Designing an antibody Fv against an actinomycete DivIVA domain-containing protein

Target sequence: MAHTENALFTLLDPEEQGYNRDEVDEFMARARVAYDSGTGMALSEIREASFSMGSGGYDPAEVDGALDRLEDAFAAAERDRYIEQHGEDAWYELLAERAAPLRVRLERPDGKRFREPAHSSALGYRKEQVDELCRELEQYLDGENPMSVDEVRTIIFAGAHGSNGYDEAQVDAFLDRMTEIMASVG

Starting Fv, numbered sequentially along each chain: VH: EVQLLESGGGLEQPGGSLRLSCVVSGFSSDILAMNWVRQAPGKGLEWVAIIYRLHNWIYHADSVKGRFTISRDDSKNTLFLQMNNLRAEDTAVYYCTTLVYDSDDDPKSFWGQGTLVTVSS VL: DIVMTQSPLSLPVSPGEPASISCRSTQSLDDEDLAEYDWYLQKPGQSPQLLIYLDSNRSSGVPDRFSGSGSGTYFTLKISRVEAEDFGVYYCVQMLDIRGTFGQGTKLEIK

Predicted structure:
């Protein structure tokens, strides 16, 4: 089979950098098997999927969008199976349990939601921008501010150093947990 | 200034019950959560339970789960710990504690003086 | 379950000398990036008081001779010059989700 004739996504020109086609194709094939069987891949594996860059690879924007749609599909399938086995009330009780630690962090004061970068010259996310998103997420969990999971997935924060920033790894881990909850609600 | 006062400790037999109280006074800002922490004689600190003011999230340490129940009465500004099925290893000073945040200031912890629970045959 | 191990368990120090206390988690955490570390001091006959929160931030009123640092499963509290009021038992706490786990304590005592 010719690779170019059956590409899943747009292949970039050879002078451009894209995702390695074979890595993406292998991941998508594995995801299809896991989706059909209902086991073998966690939501976190989809969100944390990464691919090497190379000349003439897949368009990263297309692949990233597909990964987001894949996460939504896996979350919906998990929800449907759980509801079939345990009922809808049990599902939303489970989500509330998963959301509790996130709510606790969101309720912290501005500037105190996450740790600072490791040292004064380390780059982090600007506290004001992260805190603004966190206030919106708190309102979302309270049912007072509609948000889509894609708004969180695509957010970009300005950089800030030292005490003006939050540690990037901690913020990213929190937002990963947050997007899992949002995708699971539907 | 936030002040916390525990009461209700005493001597009890294994299998018995006690109810601890913690009266909260002097606060001018929201307290997000209240904790029970215990310290066995000559030993270190052990977290026991937490209750969050909003949403009534309640969690207990595995060592006391199913036997102890944290609760509160906002009309009396009082935190409780119902201790059932007491065991000798529950012997400790029990503290109530919280963190208080001022806007733009670093947080400060507030602890009661503790109440002694002794479980002995 | 997580076990927090402090070292040393006893630390004799003369006033004016530096002190260093370490704290180590016995398990690698799935959500290591979300875990946070606090430090408490319990002076003789007193209730514990928060010193350090969010790994390295000093609680209100804590002098700048106290500093916290570390990453992953290994954290350190340092006192640049021990003063008479600093003697007591120091506890590290790992905060993950809504649960805290205390270390065994380190007794800072006069040499």
């Amino acid at each position: 089979m010719a690779h170019t004739e059956n590409a899943l996504f747009t292949l970039l020109d050879p002078e451009e950098q894209g995702y390695n086609r074979d890595e993406v194709d292998e991941f998508m094939a594995r995801a299809r098997v896991a989706y059909d069987s209902g086991t073998g891949m966690a939501l976190s594996e989809i969100r944390e999927a990464s691919f090497s860059m190379g000349s003439g690879g897949y368009d990263p924007a297309e692949v990233d969008g597909a990964l987001d749609r894949l996460e939504d599909a896996f979350a919906a399938a998990e929800r449907d199976r759980y509801i079939e086995q345990h009922g809808e009330d049990a599902w939303y009780e489970l989500l509330a349990e998963r959301a509790a630690p996130l709510r606790v962090r969101l309720e912290r004061p501005d500037g105190k939601r996450f740790r600072e970068p490791a040292h004064s010259s380390a780059l982090g996310y600007r506290k004001e921008q992260v805190d603004e998103l966190c206030r919106e997420l708190e309102q979302y969990l309270d049912g007072e501010n509609p948000m889509s999971v894609d708004e969180v997935r695509t957010i970009i924060f300005a950089g800030a150093h030292g005490s003006n920033g939050y540690d990037e790894a901690q913020v990213d881990a929190f937002l990963d947990r947050m997007t899992e909850i949002m995708a699971s609600v539907g | 200034e936030v002040q916390l006062l525990e009461s209700g400790g005493g001597l009890e037999q294994p299998g018995g019950s006690l109810r601890l109280s913690c009266v909260v006074s002097g606060f001018s800002s929201d307290i997000l959560a209240m904790n029970w922490v215990r310290q066995a004689p000559g030993k270190g600190l052990e977290w026991v339970a937490i209750i969050y003011r909003l949403h009534n999230w309640i969690y207990h340490a595995d060592s006391v789960k199913g036997r102890f129940t944290i609760s509160r009465d906002d009309s009396k500004n009082t935190l409780f710990l119902q201790m059932n099925n007491l065991r000798a290893e529950d012997t400790a000073v029990y503290y109530c504690t919280t963190l208080v945040y001022d806007s733009d200031d670093d947080p400060k912890s507030f602890w009661g003086q503790g109440t002694l629970v002794t479980v002995s045959s | 379950d997580i076990v927090m191990t402090q070292s040393p368990l006893s630390l004799p120090v003369s006033p004016g000398e530096p002190a260093s206390i370490s704290c180590r988690s016995t398990q690698s955490l799935d959500d290591e990036d979300l875990a946070e570390y606090d430090w408490y001091l319990q002076k003789p006959g007193q209730s514990p008081q928060l010193l350090i929160y969010l790994d390295s931030n000093r609680s209100s009123g804590v002098p700048d001779r106290f500093s916290g640092s570390g990453s992953g499963t290994y954290f350190t509290l340092k006192i640049s010059r021990v003063e008479a009021e600093d003697f007591g038992v120091y506890y590290c706490v790992q905060m993950l989700d809504i649960r805290g786990t205390f270390g065994q304590g380190t007794k800072l005592e006069i040499k």

All structures and binding outcomes here are computed predictions, not measurements.

1. Q: Heavy Y59 and light Y53 graze target A100 and K112, respectively. Light E36 forms salt bridges with target R105 and R108 and a hydrogen bond with Q170, while light D55 pairs with target R115. Is heavy Y59L + light E36P + light Y53T + light D55F better, worse or the same for binding?

A: Predicted to be far worse, with no reliable pose. Removing two acids probably leaves three target arginines without their charge partners.

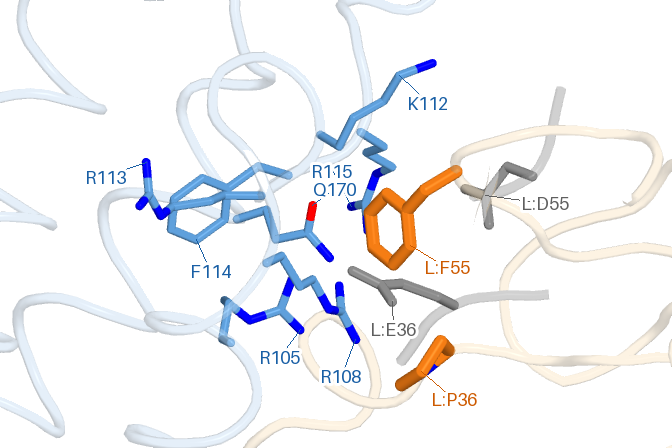
Light E36P and D55F near target R105, R108 and R115, with old side chains gray, new ones orange and target residues blue. Dashes in these pictures mark polar contacts in a single prediction; the description keeps to bonds found in a majority of the models.

2. Q: Heavy Y52 rests on target V104, and light Y53 skims K112. Light L34 lies against target A173, F174 and R177, and light L34 and A35 make backbone hydrogen bonds to target R105 and R115, respectively. What's the likely effect of heavy Y52F + light L34Y + light A35Y + light Y53D?

A: Likely a large loss in binding. No convincing complex forms, perhaps because adjacent tyrosines crowd a loop whose backbone must approach the target closely.

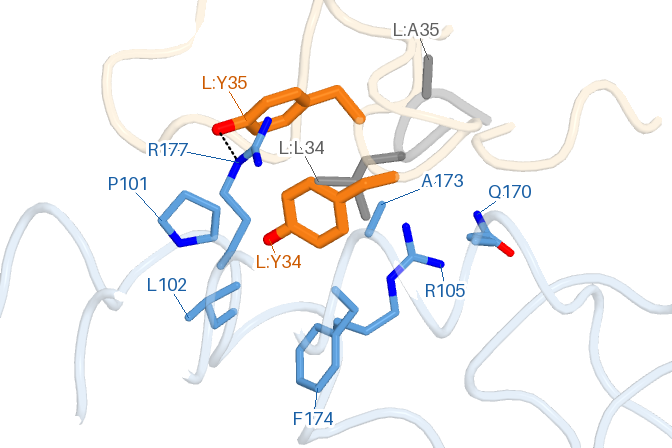
Light L34Y and A35Y near target R105, A173 and F174.

3. Q: Light D33 makes backbone hydrogen bonds to target R115 and Q170 and contacts A169. Light D97 touches target P101 and pairs with R177. Does light D33G + light D97T improve complementarity?

A: No, predicted binding worsens. Light G33 only brushes the target, T97 makes no lasting contact, and L34 loses target R177. Glycine's flexibility may loosen the loop, though either substitution could be responsible.

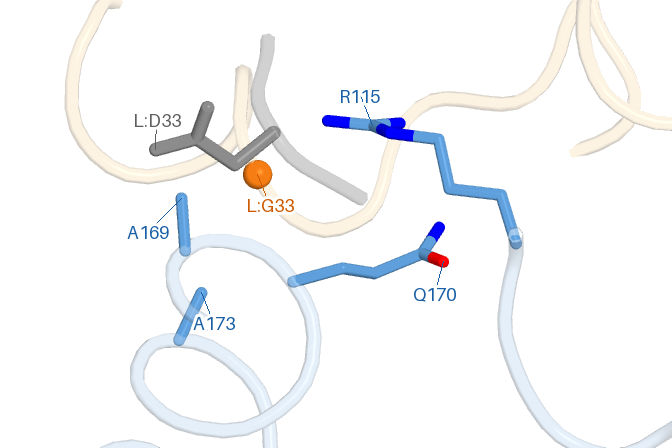
Light D33G near target R115, A169 and Q170.

4. Q: Light D31 forms a salt bridge with target R177, and light L34 nestles against A173, F174 and R177. How does light D31M + light L34Q compare with the running best?

A: Far worse in the prediction, with no dependable pose. Methionine cannot replace the charge pair, and polar glutamine probably suits the hydrophobic patch poorly.

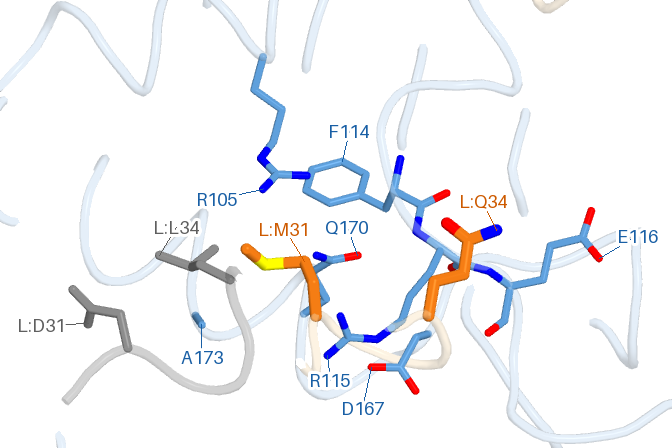
Light L34Q and D31M laid onto the earlier design's pose, near target R105, Q170 and A173.

5. Q: Heavy Y101 lies on target P109, and light I98 on P101 and V104. Light Y53 and N57 graze target K112 and E116, respectively. What should we expect from heavy Y101T + light Y53R + light N57R + light I98V?

A: Likely a loss in binding. Heavy T101 and light R57 find no stable partner, and light R53 sits near target R108, probably causing repulsion. Light V98 trades target V104 for A100, which heavy Y59 also packs against, while light L34 and D97 lose target R177.

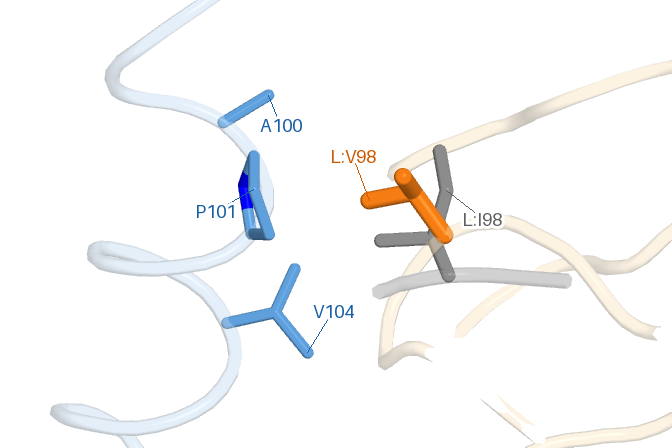
Light I98V near target A100, P101 and V104.

6. Q: Light L34 covers target A173 and F174, and light E36 pairs with R105 and R108. Light D97 and I98 both touch target P101, also reaching R177 and V104, respectively. Does light L34Y + light E36L + light D97V + light I98V improve the fit?

A: No, computed binding worsens greatly, and no pose is trustworthy. Plausibly, leucine leaves the arginine pair uncompensated while tyrosine crowds the loop.

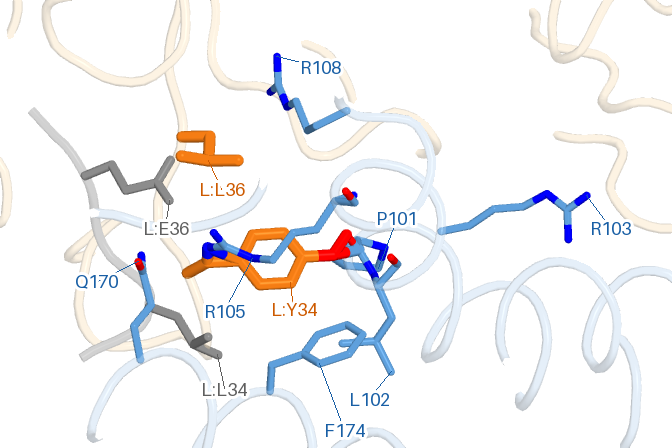
Light L34Y and E36L near target R105, R108 and F174.

7. Q: Light N57 just reaches target E116, and light D97 contacts target P101 and R177. Is light N57Q + light D97N better, worse or the same?

A: Predicted to be better, so both substitutions enter the running best. Light Q57 packs against target E116, probably helped by its extra length. Light N97 keeps target P101 without the salt bridge, and light L34 loses target R177. Those two lost contacts appear dispensable here.

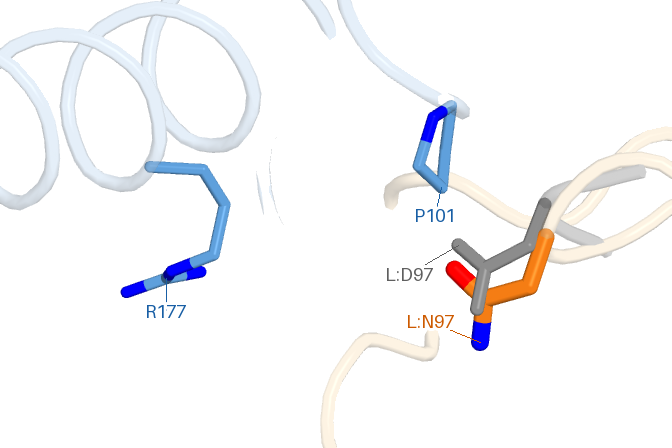
Light D97N near target P101 and R177.

8. Q: Light D31 pairs with target R177, and light D55 both pairs with and lies against target R115. What's the likely effect of light D31R + light D55G?

A: Likely a large loss in binding, with no credible pose. Two salt bridges become impossible, and the new arginine may repel target R177.

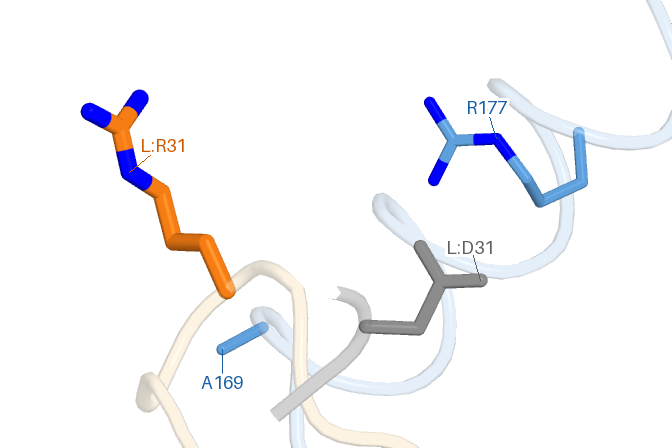
Light D31R laid onto the earlier design's pose, near target A169 and R177.

9. Q: Heavy L32 brushes target E107. Light D33 now has a salt bridge to target R115, besides its A169 contact and backbone bonds to R115 and Q170. Does heavy L32F + light D33A improve complementarity?

A: No, predicted binding is about unchanged, and the running best stays. Heavy F32 packs against target E107 and R108, while light A33 keeps only the backbone bonds. Gains and losses may cancel, or both may matter little.

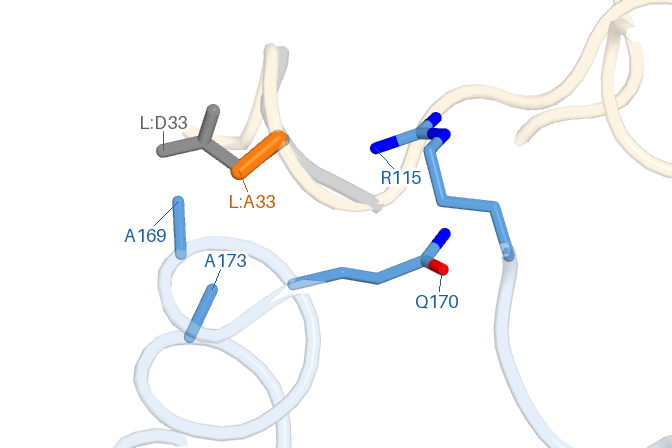
Light D33A near target R115, A169 and Q170.

10. Q: Heavy W57 covers target A100, R103 and V104, and light E36 engages target R105, R108 and Q170. Where does heavy W57Q + light E36M stand against the running best?

A: Far worse by prediction, without a reliable pose. Methionine offers glutamate's reach but no charge, a likely cause, although reduced packing at heavy 57 may contribute.

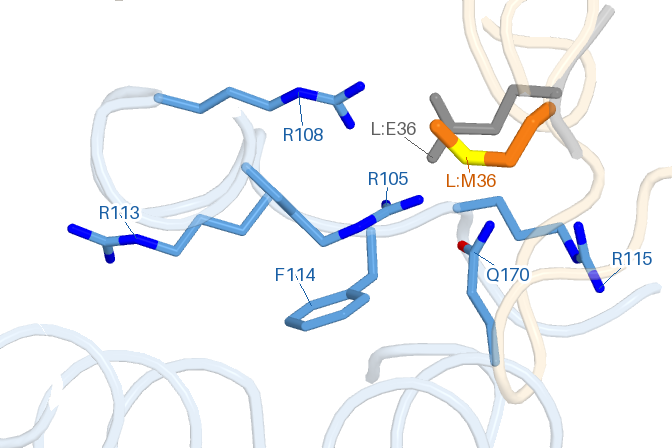
Light E36M laid onto the earlier design's pose, near target R105, R108 and Q170.

11. Q: Heavy D106 forms a salt bridge with target K112, and light E36 with target R105 and R108. What is heavy D106S + light E36R likely to do?

A: Likely cause a large loss in binding. The pose becomes uncertain, probably because two acids disappear and a positive charge faces two arginines.

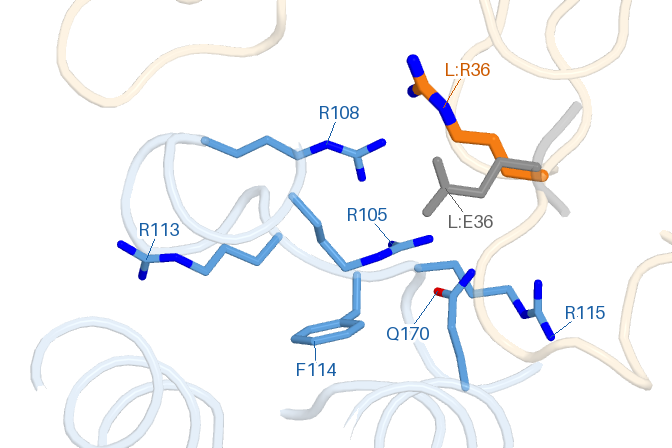
Light E36R laid onto the earlier design's pose, near target R105, R108 and Q170.

12. Q: Heavy D106 pairs with target K112. Light L34 packs against target A173 and F174, light L54 against K112, F114 and R115, and light I98 against P101 and V104. Does heavy D106E + light L34A + light L54I + light I98F improve the fit?

A: No, modelled binding worsens sharply, leaving no convincing pose. Charge is preserved, so shape may be the problem: alanine could leave a gap and phenylalanine could crowd the target helix.

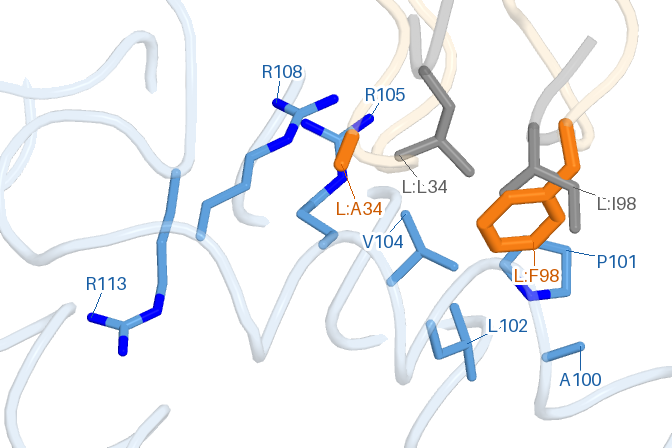
Light I98F and L34A laid onto the earlier design's pose, near target P101, V104 and R105.

13. Q: Heavy Y52 touches target V104, and heavy D106 pairs with K112. Light D33 engages target R115, A169 and Q170, and light L34 meets R105, A173 and F174. Is heavy Y52F + heavy D106V + light D33P + light L34F better, worse or the same?

A: Predicted to be worse. Heavy F52 keeps target V104, but heavy V106 loses K112. Light P33 drops target R115 and packs against A173 and R177, while light F34 contacts target P101, L102, R105 and F174. New contacts from heavy D105 to target P109 and light N97 to target R105 apparently cannot compensate. Proline lacks a backbone NH, which may explain the lost bond to R115.

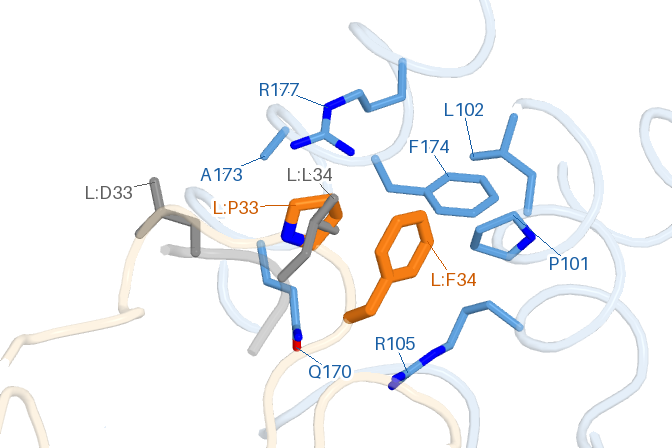
Light L34F and D33P near target R105, Q170 and F174.

14. Q: Heavy W57 covers target A100, R103 and V104, and heavy Y101 covers P109 and K112. Light D30 has no persistent contact, while light D33 engages target R115, A169 and Q170. What's the likely effect of heavy W57I + heavy Y101W + light D30E + light D33A?

A: Likely a gain in binding, making this the running best. Heavy I57 keeps target A100 and R103, and heavy W101 adds R108. Light A33 retains its backbone bonds and target A169, while light E30 stays unengaged. Heavy H55 moves its hydrogen bond from target E107 to R103, heavy L32 and L54 pack against E107, and light E36 loses its packing with target Q170. Tryptophan's broader ring may help, but no substitution is tested alone.

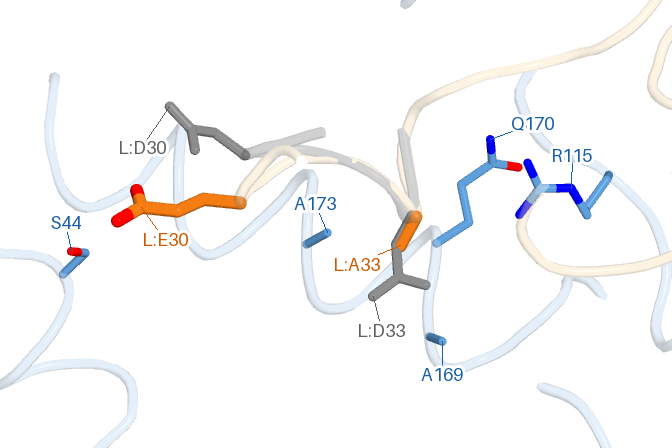
Light D33A and D30E with target R115, A169 and Q170.

The best design overall carries heavy W57I + heavy Y101W + light D30E + light D33A + light N57Q + light D97N. It is predicted to bind better than the start, with a confidently modelled interface.

Final sequence: VH: EVQLLESGGGLEQPGGSLRLSCVVSGFSSDILAMNWVRQAPGKGLEWVAIIYRLHNIIYHADSVKGRFTISRDDSKNTLFLQMNNLRAEDTAVYYCTTLVWDSDDDPKSFWGQGTLVTVSS VL: DIVMTQSPLSLPVSPGEPASISCRSTQSLEDEALAEYDWYLQKPGQSPQLLIYLDSQRSSGVPDRFSGSGSGTYFTLKISRVEAEDFGVYYCVQMLNIRGTFGQGTKLEIK

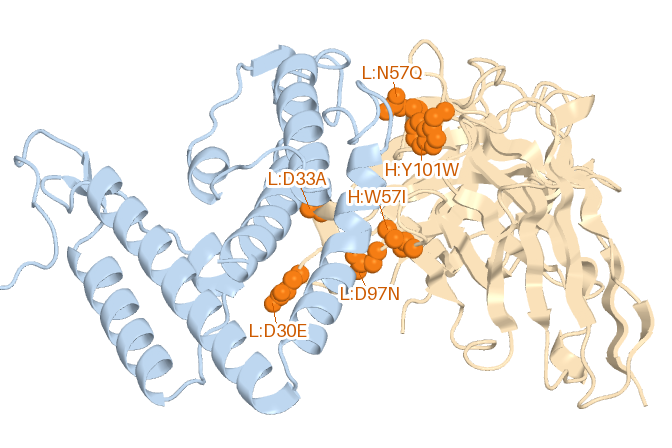
The final complex, with the target pale blue, the binder pale orange and side chains that differ from the start as orange spheres.

For this arginine-rich site, the predictions favor well-placed acids: light E36 for target R105 and R108, light D55 for R115, and light D31 for R177. Every variant replacing one of these loses a reliable pose, though always alongside other substitutions. Light 33 and 97 can do without their charge.

They also favor preserving the backbone hydrogen bonds of light 33 to 35, with alanine acceptable at 33 and leucine at 34 against target A173 and F174. Hydrophobic side chains suit the target's A100 to V104 stretch, as heavy Y52, heavy I57 and light I98 show. The best design also sets a large aromatic at heavy 101 over target P109 and light Q57 against target E116.

The predictions argue against positive charges facing the target's arginines, glycine or proline at light 33, and replacing light L34.